# Fitting a nanobody to a SIS domain-containing protein

A surface built largely from small aliphatic side chains and glycine, with a few charges among them, gives a binder little to grip. Nonpolar groups must fit closely to be useful, and any charge drawn into the interface needs a partner to repay the water it loses. That is the problem posed here by the target, a SIS domain-containing protein from the Terrabacteria group.

Target sequence: MAAGLALVAAYRAGGKLLIFGNGGSAADSQHIAAEFVGRFYLERRALPAMALNVNSSAVTAIGNDLGFDVVFARQLEAFGRVGDVAMGLSTSGDSANVVAGLRRARESGLVTVALVGASGGRMAAYADHLVTIPSTDTPRIQETHILLGHIWSEMVEVALFGTPTW

Starting nanobody sequence: QVQLVESGGGLVQAGGSLRLSCTASGYSVSIATNAWYRQAPGKERELVAAILTTGRPLYADSVKGRFTISRDNTKNTVSLQMDSLKPEDTAVYYCNAVADLDGTLIVSDFWGQGTQVTVSS

Computed backbone of the complex, before any changes:
Amino acid sequence: MAAGLALVAAYRAGGKLLIFGNGGSAADSQHIAAEFVGRFYLERRALPAMALNVNSSAVTAIGNDLGFDVVFARQLEAFGRVGDVAMGLSTSGDSANVVAGLRRARESGLVTVALVGASGGRMAAYADHLVTIPSTDTPRIQETHILLGHIWSEMVEVALFGTPTW
Amino acid sequence: QVQLVESGGGLVQAGGSLRLSCTASGYSVSIATNAWYRQAPGKERELVAAILTTGRPLYADSVKGRFTISRDNTKNTVSLQMDSLKPEDTAVYYCNAVADLDGTLIVSDFWGQGTQVTVSS
Repeated sequence: MAAGLALVAAYRAGGKLLIFGNGGSAADSQHIAAEFVGRFYLERRALPAMALNVNSSAVTAIGNDLGFDVVFARQLEAFGRVGDVAMGLSTSGDSANVVAGLRRARESGLVTVALVGASGGRMAAYADHLVTIPSTDTPRIQETHILLGHIWSEMVEVALFGTPTW
Repeated sequence: QVQLVESGGGLVQAGGSLRLSCTASGYSVSIATNAWYRQAPGKERELVAAILTTGRPLYADSVKGRFTISRDNTKNTVSLQMDSLKPEDTAVYYCNAVADLDGTLIVSDFWGQGTQVTVSS
């Protein structure tokens, strides 16, 4: 709930979503970003969201020249603005490049959201909103993460573009 | 019925201070992201400061170090202390809240009517 509120507030303020993770969580990052840039249920204007794994040139250049631990942090430095949402996904809560991304985002005044499994791990220290899933089974955690991404896509669309309440 | 009522605006000399207050009714400020926006004539409404449900404040670069947002859960108010005011701070200031009031997935967005702040040189 609080993570969905953070997304609505960011979009109201003219901000954007920067979302990132590794492996299956990178795929989830792209999927969730697409729901905002494209659409979910409603016909509406595009909402700015970017998954930080998708520019393979940037990922490989940063990884080669600066180290893979900072692959997301470096992009958050370049693209993040005060009031944007940084959303990091890690089933363990301990993925070093996700931890570094959230830390950098928090230092830069972004609102931080962490999607994890049963433990917040090291990501908890840098999350304004920690979203835990009561499981240690990676596929179940990732399925739940994408479920939440869809819920938040719906919440944001309704809040920004939905019909008036009666 | 949710209402947000701003107070504390007025005319002040450059370098002076004002404290804006937003009194909320119909919801608890503790469950919302609360914010102050401002709009000068002919300009777009811009975020000035926000306070997250966790209590963490965020500030626009133009006001960082000069403005302080705070929340009083007992009085159900959100305040903006504005110090070292400059003529470019002249605007109508709006209180805003984003909250899920009844535990549904429907998020509501609420605005006050605004209070004028005028900073003379």

Every structure and outcome here is a model's prediction, and none comes from experiment. Numbering is sequential along each chain, with no antibody scheme applied. All edits are to the nanobody, and each variant is built on and compared with the current lead. At first that is the starting design, which cannot be placed reliably on the target.

## Leu52 to Phe and Thr104 to Trp

Weaker binding is computed for Leu52 to Phe in CDR2 with Thr104 to Trp in CDR3. Both add aromatic bulk, but neither design has a dependable pose, so contacts cannot explain the loss. The starting design stays.

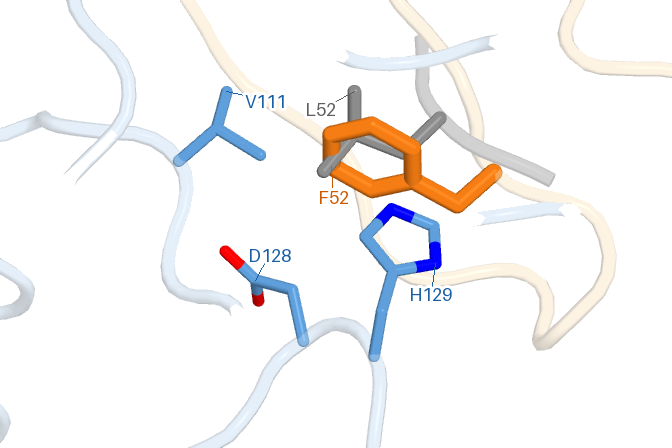
Leu52 to Phe near target Val111, Asp128 and His129, with the old side chain gray, the new one orange and target residues blue. Here and below, any dashes link polar atoms that lie close in one sampled model; the text goes by what most predictions agree on, which may be fewer bonds.

## Thr53 to Val and Leu58 to Met

The variant with Thr53 to Val and Leu58 to Met is predicted to bind worse. CDR2 loses a hydroxyl and trades a branched side chain for a flexible one. There is still no trustworthy interface to inspect, and both edits are dropped.

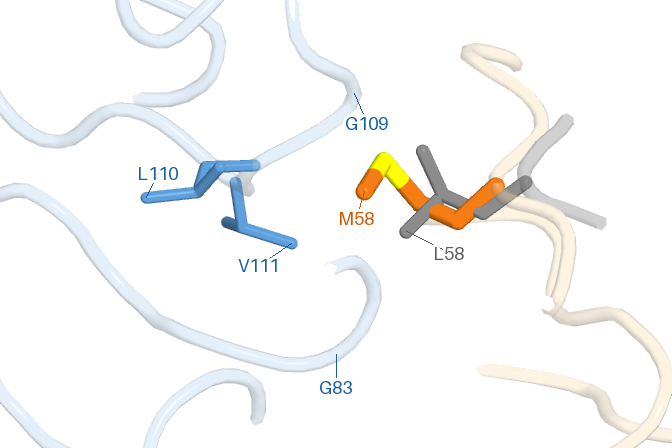
Leu58 to Met beside target Gly83, Gly109, Leu110 and Val111.

## Leu58 to Val and Leu105 to Pro

In silico, Leu58 to Val with Leu105 to Pro should lower affinity. Valine shortens a CDR2 side chain and proline restricts the CDR3 backbone, but with the placement still uncertain I cannot say which matters. Neither is kept.

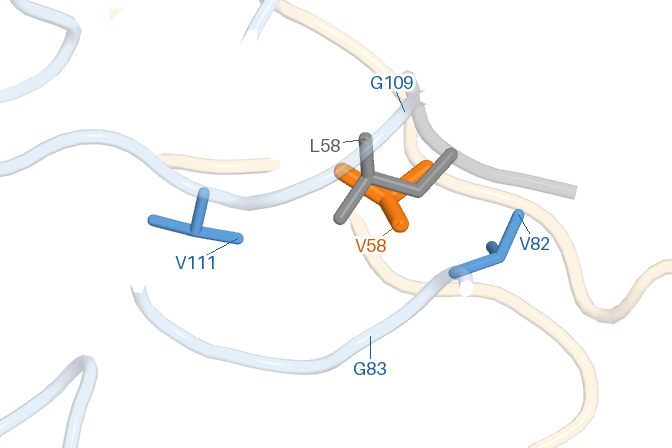
Leu58 to Val beside target Val82, Gly83, Gly109 and Val111.

## Ser108 to Tyr and Asp109 to Glu

Tighter binding is computed for Ser108 to Tyr with Asp109 to Glu, both in CDR3. The nanobody now takes up a defined position, with Glu109 lying against target Arg12 and forming a salt bridge to it. Tyr108 makes no consistent contact with the target. Glutamate's extra methylene plausibly supplies the reach to this helical arginine, although the tyrosine could help indirectly. This variant becomes the current lead.

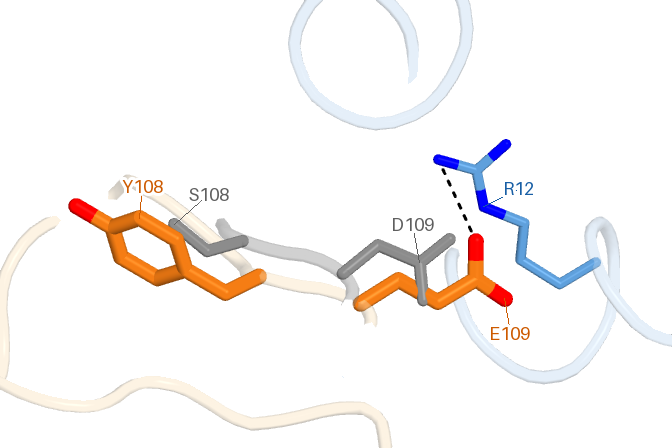
Asp109 to Glu and Ser108 to Tyr, with target Arg12.

## Leu58 to Ile and Asp100 to Met

The variant with Leu58 to Ile and Asp100 to Met is expected to bind about equally well. Leu58 rests on target Gly109, whereas Ile58 only grazes it and target Val82, Gly83 and Val111. In CDR3, Met100 keeps the aspartate's contact with target Met1 and adds target Met155. Nanobody Val107 gains target Ala159, while nanobody Leu105 loses target Ile151. Gains and losses seem to cancel, and the current lead stays.

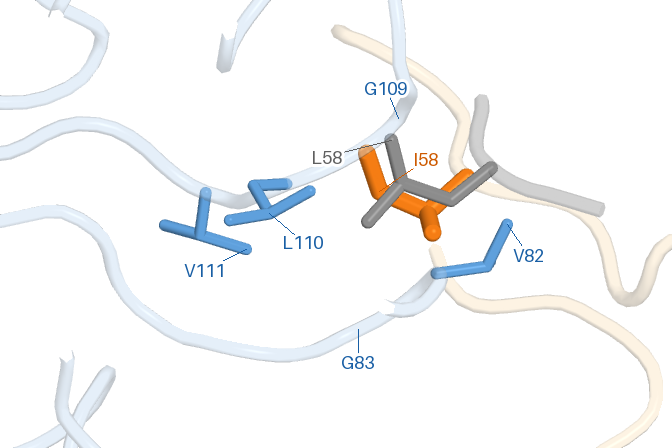
Leu58 to Ile among target Val82, Gly83, Gly109, Leu110 and Val111.

## Val107 to Arg

In silico, Val107 to Arg should lower affinity sharply. This CDR3 valine sits against Leu5 and Val8 on the target's N-terminal helix, and with arginine the nanobody has no reliable placement. A long, charged side chain probably cannot be accommodated on that nonpolar patch. Valine stays.

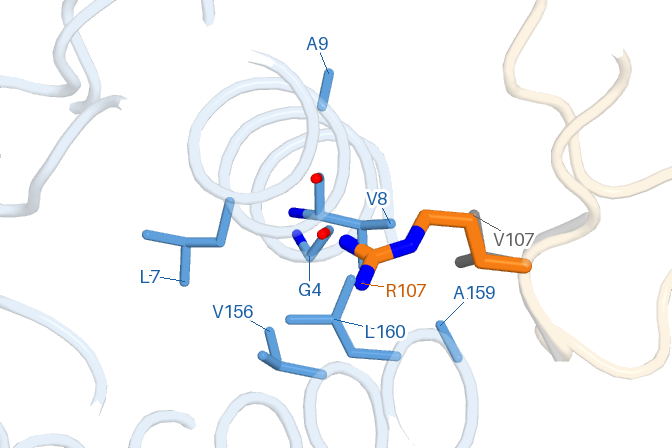
Val107 to Arg, laid onto the earlier design's pose, near target Val8, Ala9, Val156 and Ala159.

## Ala99 to Arg and Thr104 to Leu

Much weaker binding is computed for Ala99 to Arg with Thr104 to Leu. In the current lead, Ala99 just brushes target Leu5 and Thr104 brushes target Met1; the variant loses its defined pose. A bulky charge beside the target's leucine is a reasonable suspect, but the edits are not separated. Both are discarded.

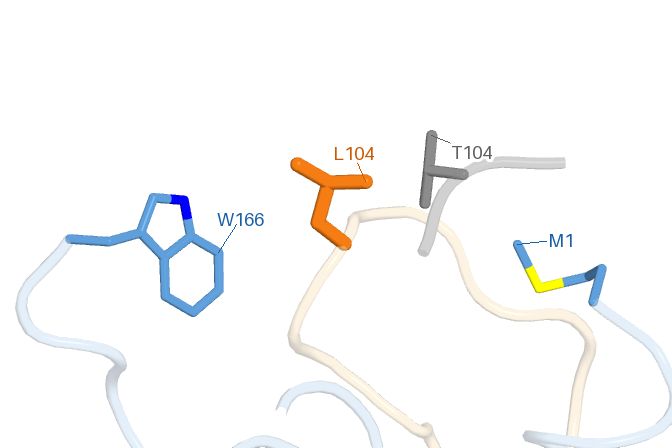
Thr104 to Leu, laid onto the earlier design's pose, with target Met1 and Trp166.

## Thr53 to Leu and Leu58 to Phe

The variant with Thr53 to Leu and Leu58 to Phe is predicted to bind far worse. Thr53 lightly touches target Leu5 and His129, and Leu58 covers target Gly109. With both enlarged, no convincing complex emerges. CDR2 may be crowded, though either edit could be responsible, and neither is kept.

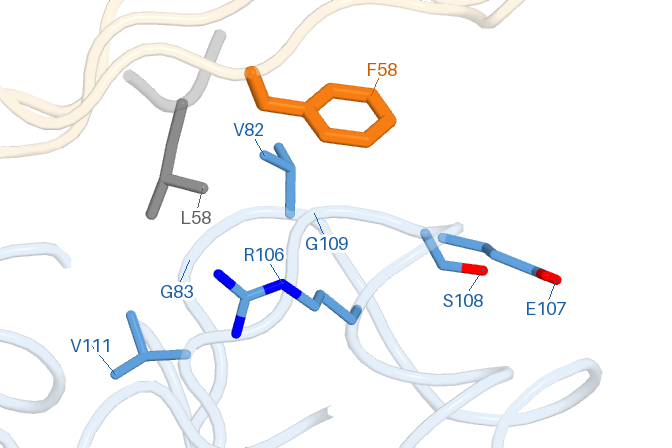
Leu58 to Phe near target Val82, Arg106, Gly109 and Val111.

## Thr53 to Phe and Leu58 to Thr

In silico, Thr53 to Phe with Leu58 to Thr should greatly reduce affinity. The pose again becomes uncertain. A ring may not fit where threonine skims target Leu5 and His129, and a short polar residue at 58 may give up leucine's packing against target Gly109. The current lead is unchanged.

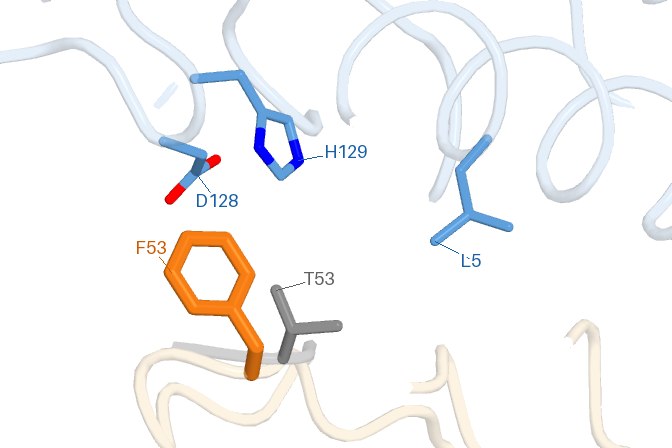
Thr53 to Phe, laid onto the earlier design's pose, with target Leu5, Asp128 and His129.

## Glu109 to Leu

Far weaker binding is computed for Glu109 to Leu. Glutamate offers target Arg12 both packing and an opposite charge. Leucine could offer only the packing, and the nanobody no longer settles on the target. This single edit suggests that hydrocarbon cannot stand in for the carboxylate, and Glu109 stays.

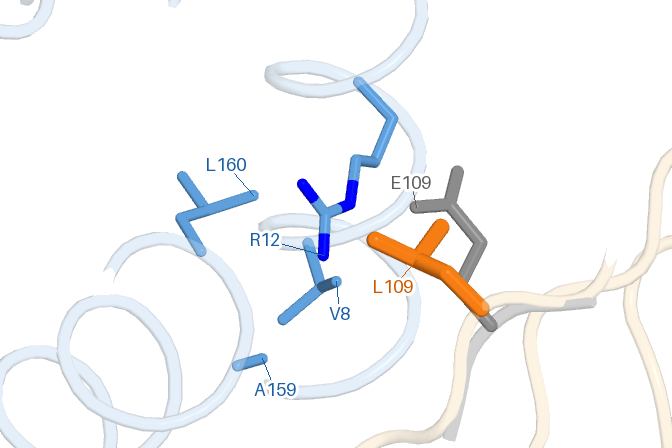
Glu109 to Leu, laid onto the earlier design's pose, near target Val8, Arg12, Ala159 and Leu160.

## Asp100 to Asn and Leu105 to Phe

The variant with Asp100 to Asn and Leu105 to Phe is predicted to bind better. Asp100 presses against target Met1, whereas Asn100 only skims target Met1 and Leu5. Leu105 meets target Met1, Ile151 and Met155, of which Phe105 retains only Met1. The contacts thin out, so they do not explain the gain. Removing a charge beside nonpolar residues may help, as may a change in the shape of CDR3. Both edits enter the current lead.

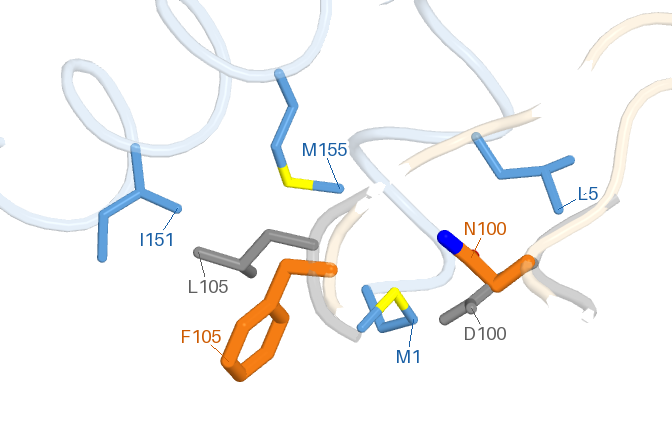
Leu105 to Phe and Asp100 to Asn, with target Met1, Leu5, Ile151 and Met155.

## Glu109 to Gln

In silico, Glu109 to Gln should cost a great deal of affinity. Glutamine has nearly the same shape and can still hydrogen bond, but it cannot form the salt bridge to target Arg12, and the defined pose is lost. Together with the leucine result, this points to the negative charge itself. Glutamate is retained.

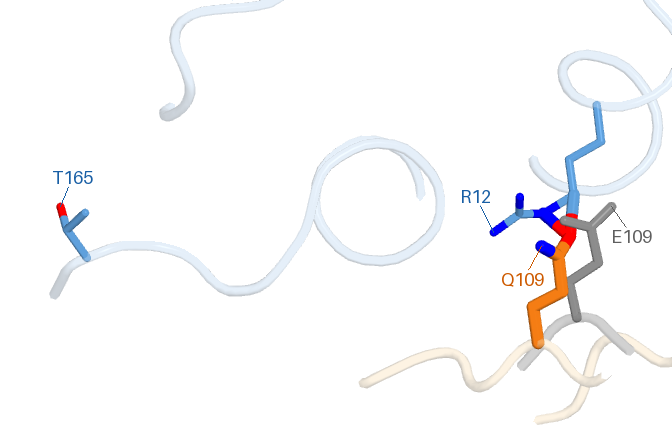
Glu109 to Gln with target Arg12 and Thr165.

## Leu58 to Phe and Tyr59 to Asp

Much weaker binding is computed for Leu58 to Phe with Tyr59 to Asp. Leu58 lies on target Gly109 and Tyr59 grazes target Val82, both in target loops, while the variant cannot be placed with confidence. The added bulk, a new charge near valine, or the combination could be the cause. Neither edit goes forward.

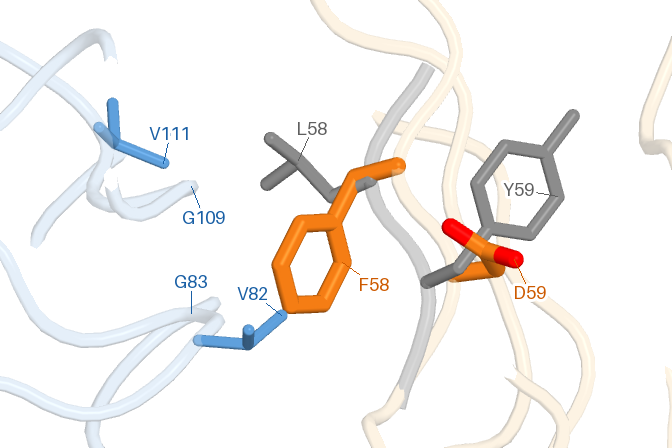
Leu58 to Phe and Tyr59 to Asp, laid onto the earlier design's pose, near target Val82, Gly83, Gly109 and Val111.

## Leu52 to Asn and Thr104 to Val

The variant with Leu52 to Asn and Thr104 to Val is expected to bind far worse. Leu52 nestles against target Val111 and Asp128, while Thr104 has only a glancing contact with target Met1. No dependable pose survives. I suspect the polar amide is a poor partner for the target's strand valine, but the second edit may contribute. Both are dropped.

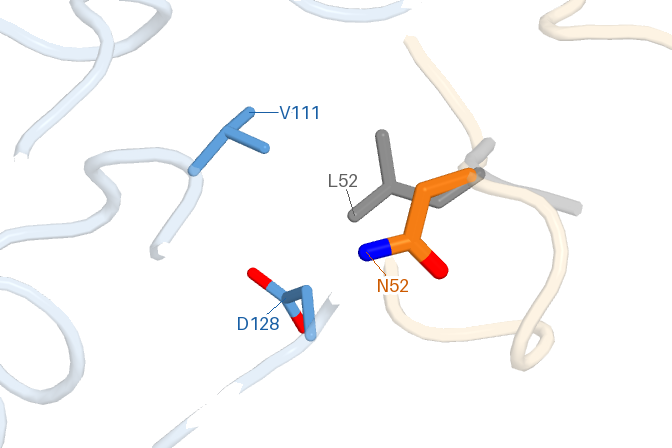
Leu52 to Asn, laid onto the earlier design's pose, with target Val111 and Asp128.

## Leu52 to Asn and Asn100 to Glu

In silico, Leu52 to Asn with Asn100 to Glu should lower affinity steeply. The leucine against target Val111 is again removed, a charge returns near target Met1 and Leu5, and the placement becomes unreliable. Large losses in both Asn52 variants strengthen the case for leucine, though neither isolates it. The current lead stands.

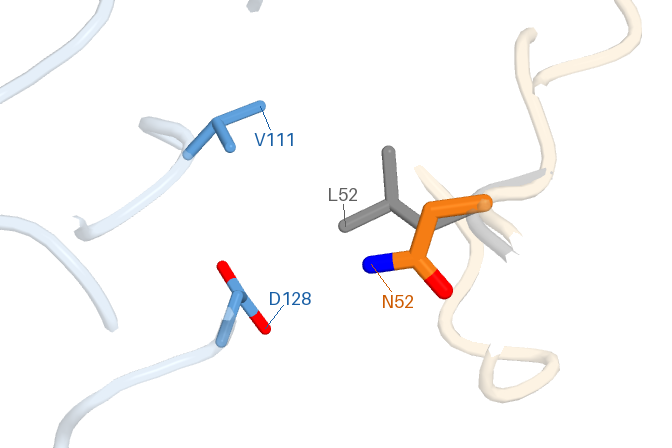
Leu52 to Asn in this variant, laid onto the earlier design's pose, beside target Val111 and Asp128.

## Leu58 to Phe and Val98 to Ile

Weaker binding is computed for Leu58 to Phe with Val98 to Ile. Phe58 keeps target Gly109 and spreads onto target Leu110 and Val111. In CDR3, Ile98 keeps target Val8 and Ala9 but exchanges target Leu5 for Arg12, and nanobody Val107 gains target Ala159.

Broader contact brings no benefit here, perhaps because isoleucine sits less well along the helix. The pose does survive with Phe58, which suggests that its partner edits contributed to the earlier, larger losses. Neither edit is kept.

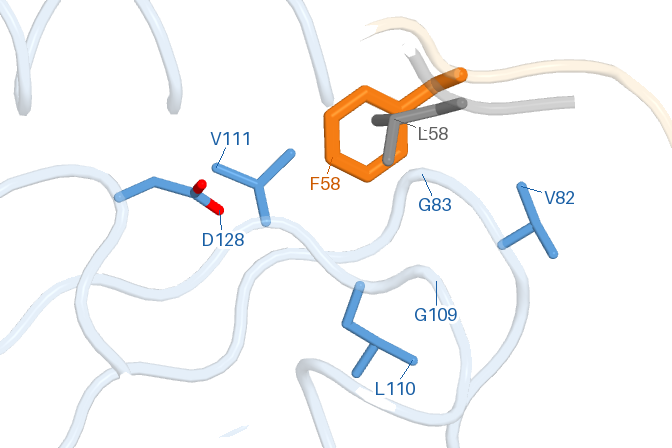
Leu58 to Phe with target Gly109, Leu110, Val111 and their neighbors.

## Thr33 to Ile

The Thr33 to Ile variant is predicted to bind better. Threonine at this CDR1 position reaches only target Ala9, whereas isoleucine covers target Leu5, Ala6 and Ala9. It keeps the beta branch and replaces the hydroxyl with an ethyl group, which likely suits this nonpolar helix face. The gain belongs to this edit alone, and it joins the current lead.

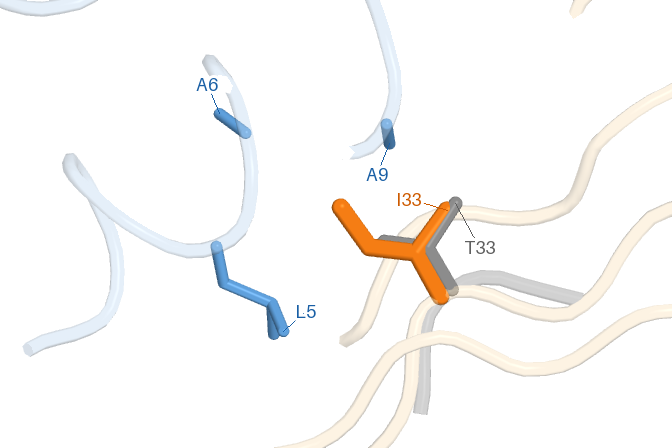
Thr33 to Ile against target Leu5, Ala6 and Ala9.

## Ile31 to Thr and Tyr59 to Ile

In silico, Ile31 to Thr in CDR1 with Tyr59 to Ile in CDR2 should raise affinity. Before and after, position 31 only grazes target Leu5 and position 59 only grazes target Val82, so the contacts leave the gain unexplained. Both edits are carried forward.

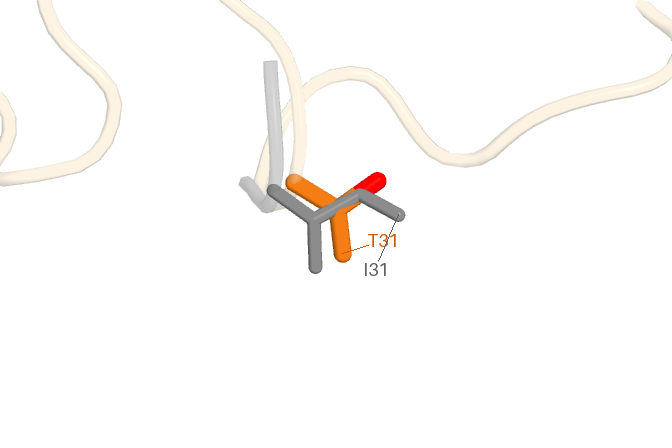
Ile31 to Thr, with no target residue close enough to be drawn.

## The resulting design

That last variant is the best overall, with a confidently modelled interface and far better predicted binding than the start. It carries Ile31 to Thr, Thr33 to Ile, Tyr59 to Ile, Asp100 to Asn, Leu105 to Phe, Ser108 to Tyr and Asp109 to Glu.

Final nanobody sequence: QVQLVESGGGLVQAGGSLRLSCTASGYSVSTAINAWYRQAPGKERELVAAILTTGRPLIADSVKGRFTISRDNTKNTVSLQMDSLKPEDTAVYYCNAVANLDGTFIVYEFWGQGTQVTVSS

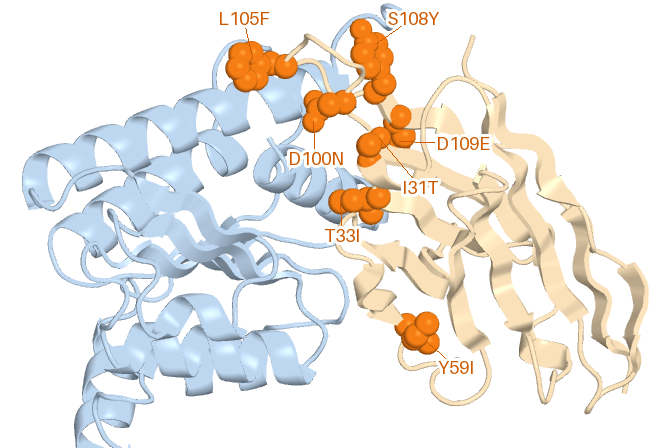
The whole final complex, with the target pale blue, the nanobody pale orange and side chains that differ from the start as orange spheres.

## What this target wants from a binder

The predictions favor branched aliphatic side chains along the target's N-terminal helix, with a well-placed negative charge beside them. Nanobody Ile33, Val98 and Val107 together cover target Leu5, Ala6, Val8 and Ala9, and Val107 also reaches target Ala159. Glu109 makes the salt bridge to target Arg12, against which framework Trp111 also lies. Framework Tyr37 and Leu47 meet target Ala13, the tyrosine hydrogen bonding to its backbone, while nanobody Asn100 and Phe105 rest against target Met1.

On the neighboring strand and loops, the favored design keeps nanobody Leu52 against target Val111 and Asp128, and Leu58 over target Gly109. Nanobody Arg56, never edited, forms a salt bridge with target Asp128 and hydrogen bonds to the backbone of target Arg106 and Leu110, despite lying close to that arginine's like charge.

The clearest things to avoid, by these predictions, are neutralizing position 109 and putting arginine at 107. Paired edits argue more tentatively against asparagine at 52, bulk at 53, phenylalanine at 58 and arginine at 99. Overall, the predictions favor closely fitted nonpolar side chains of moderate size, with charge placed where the target offers a partner for it.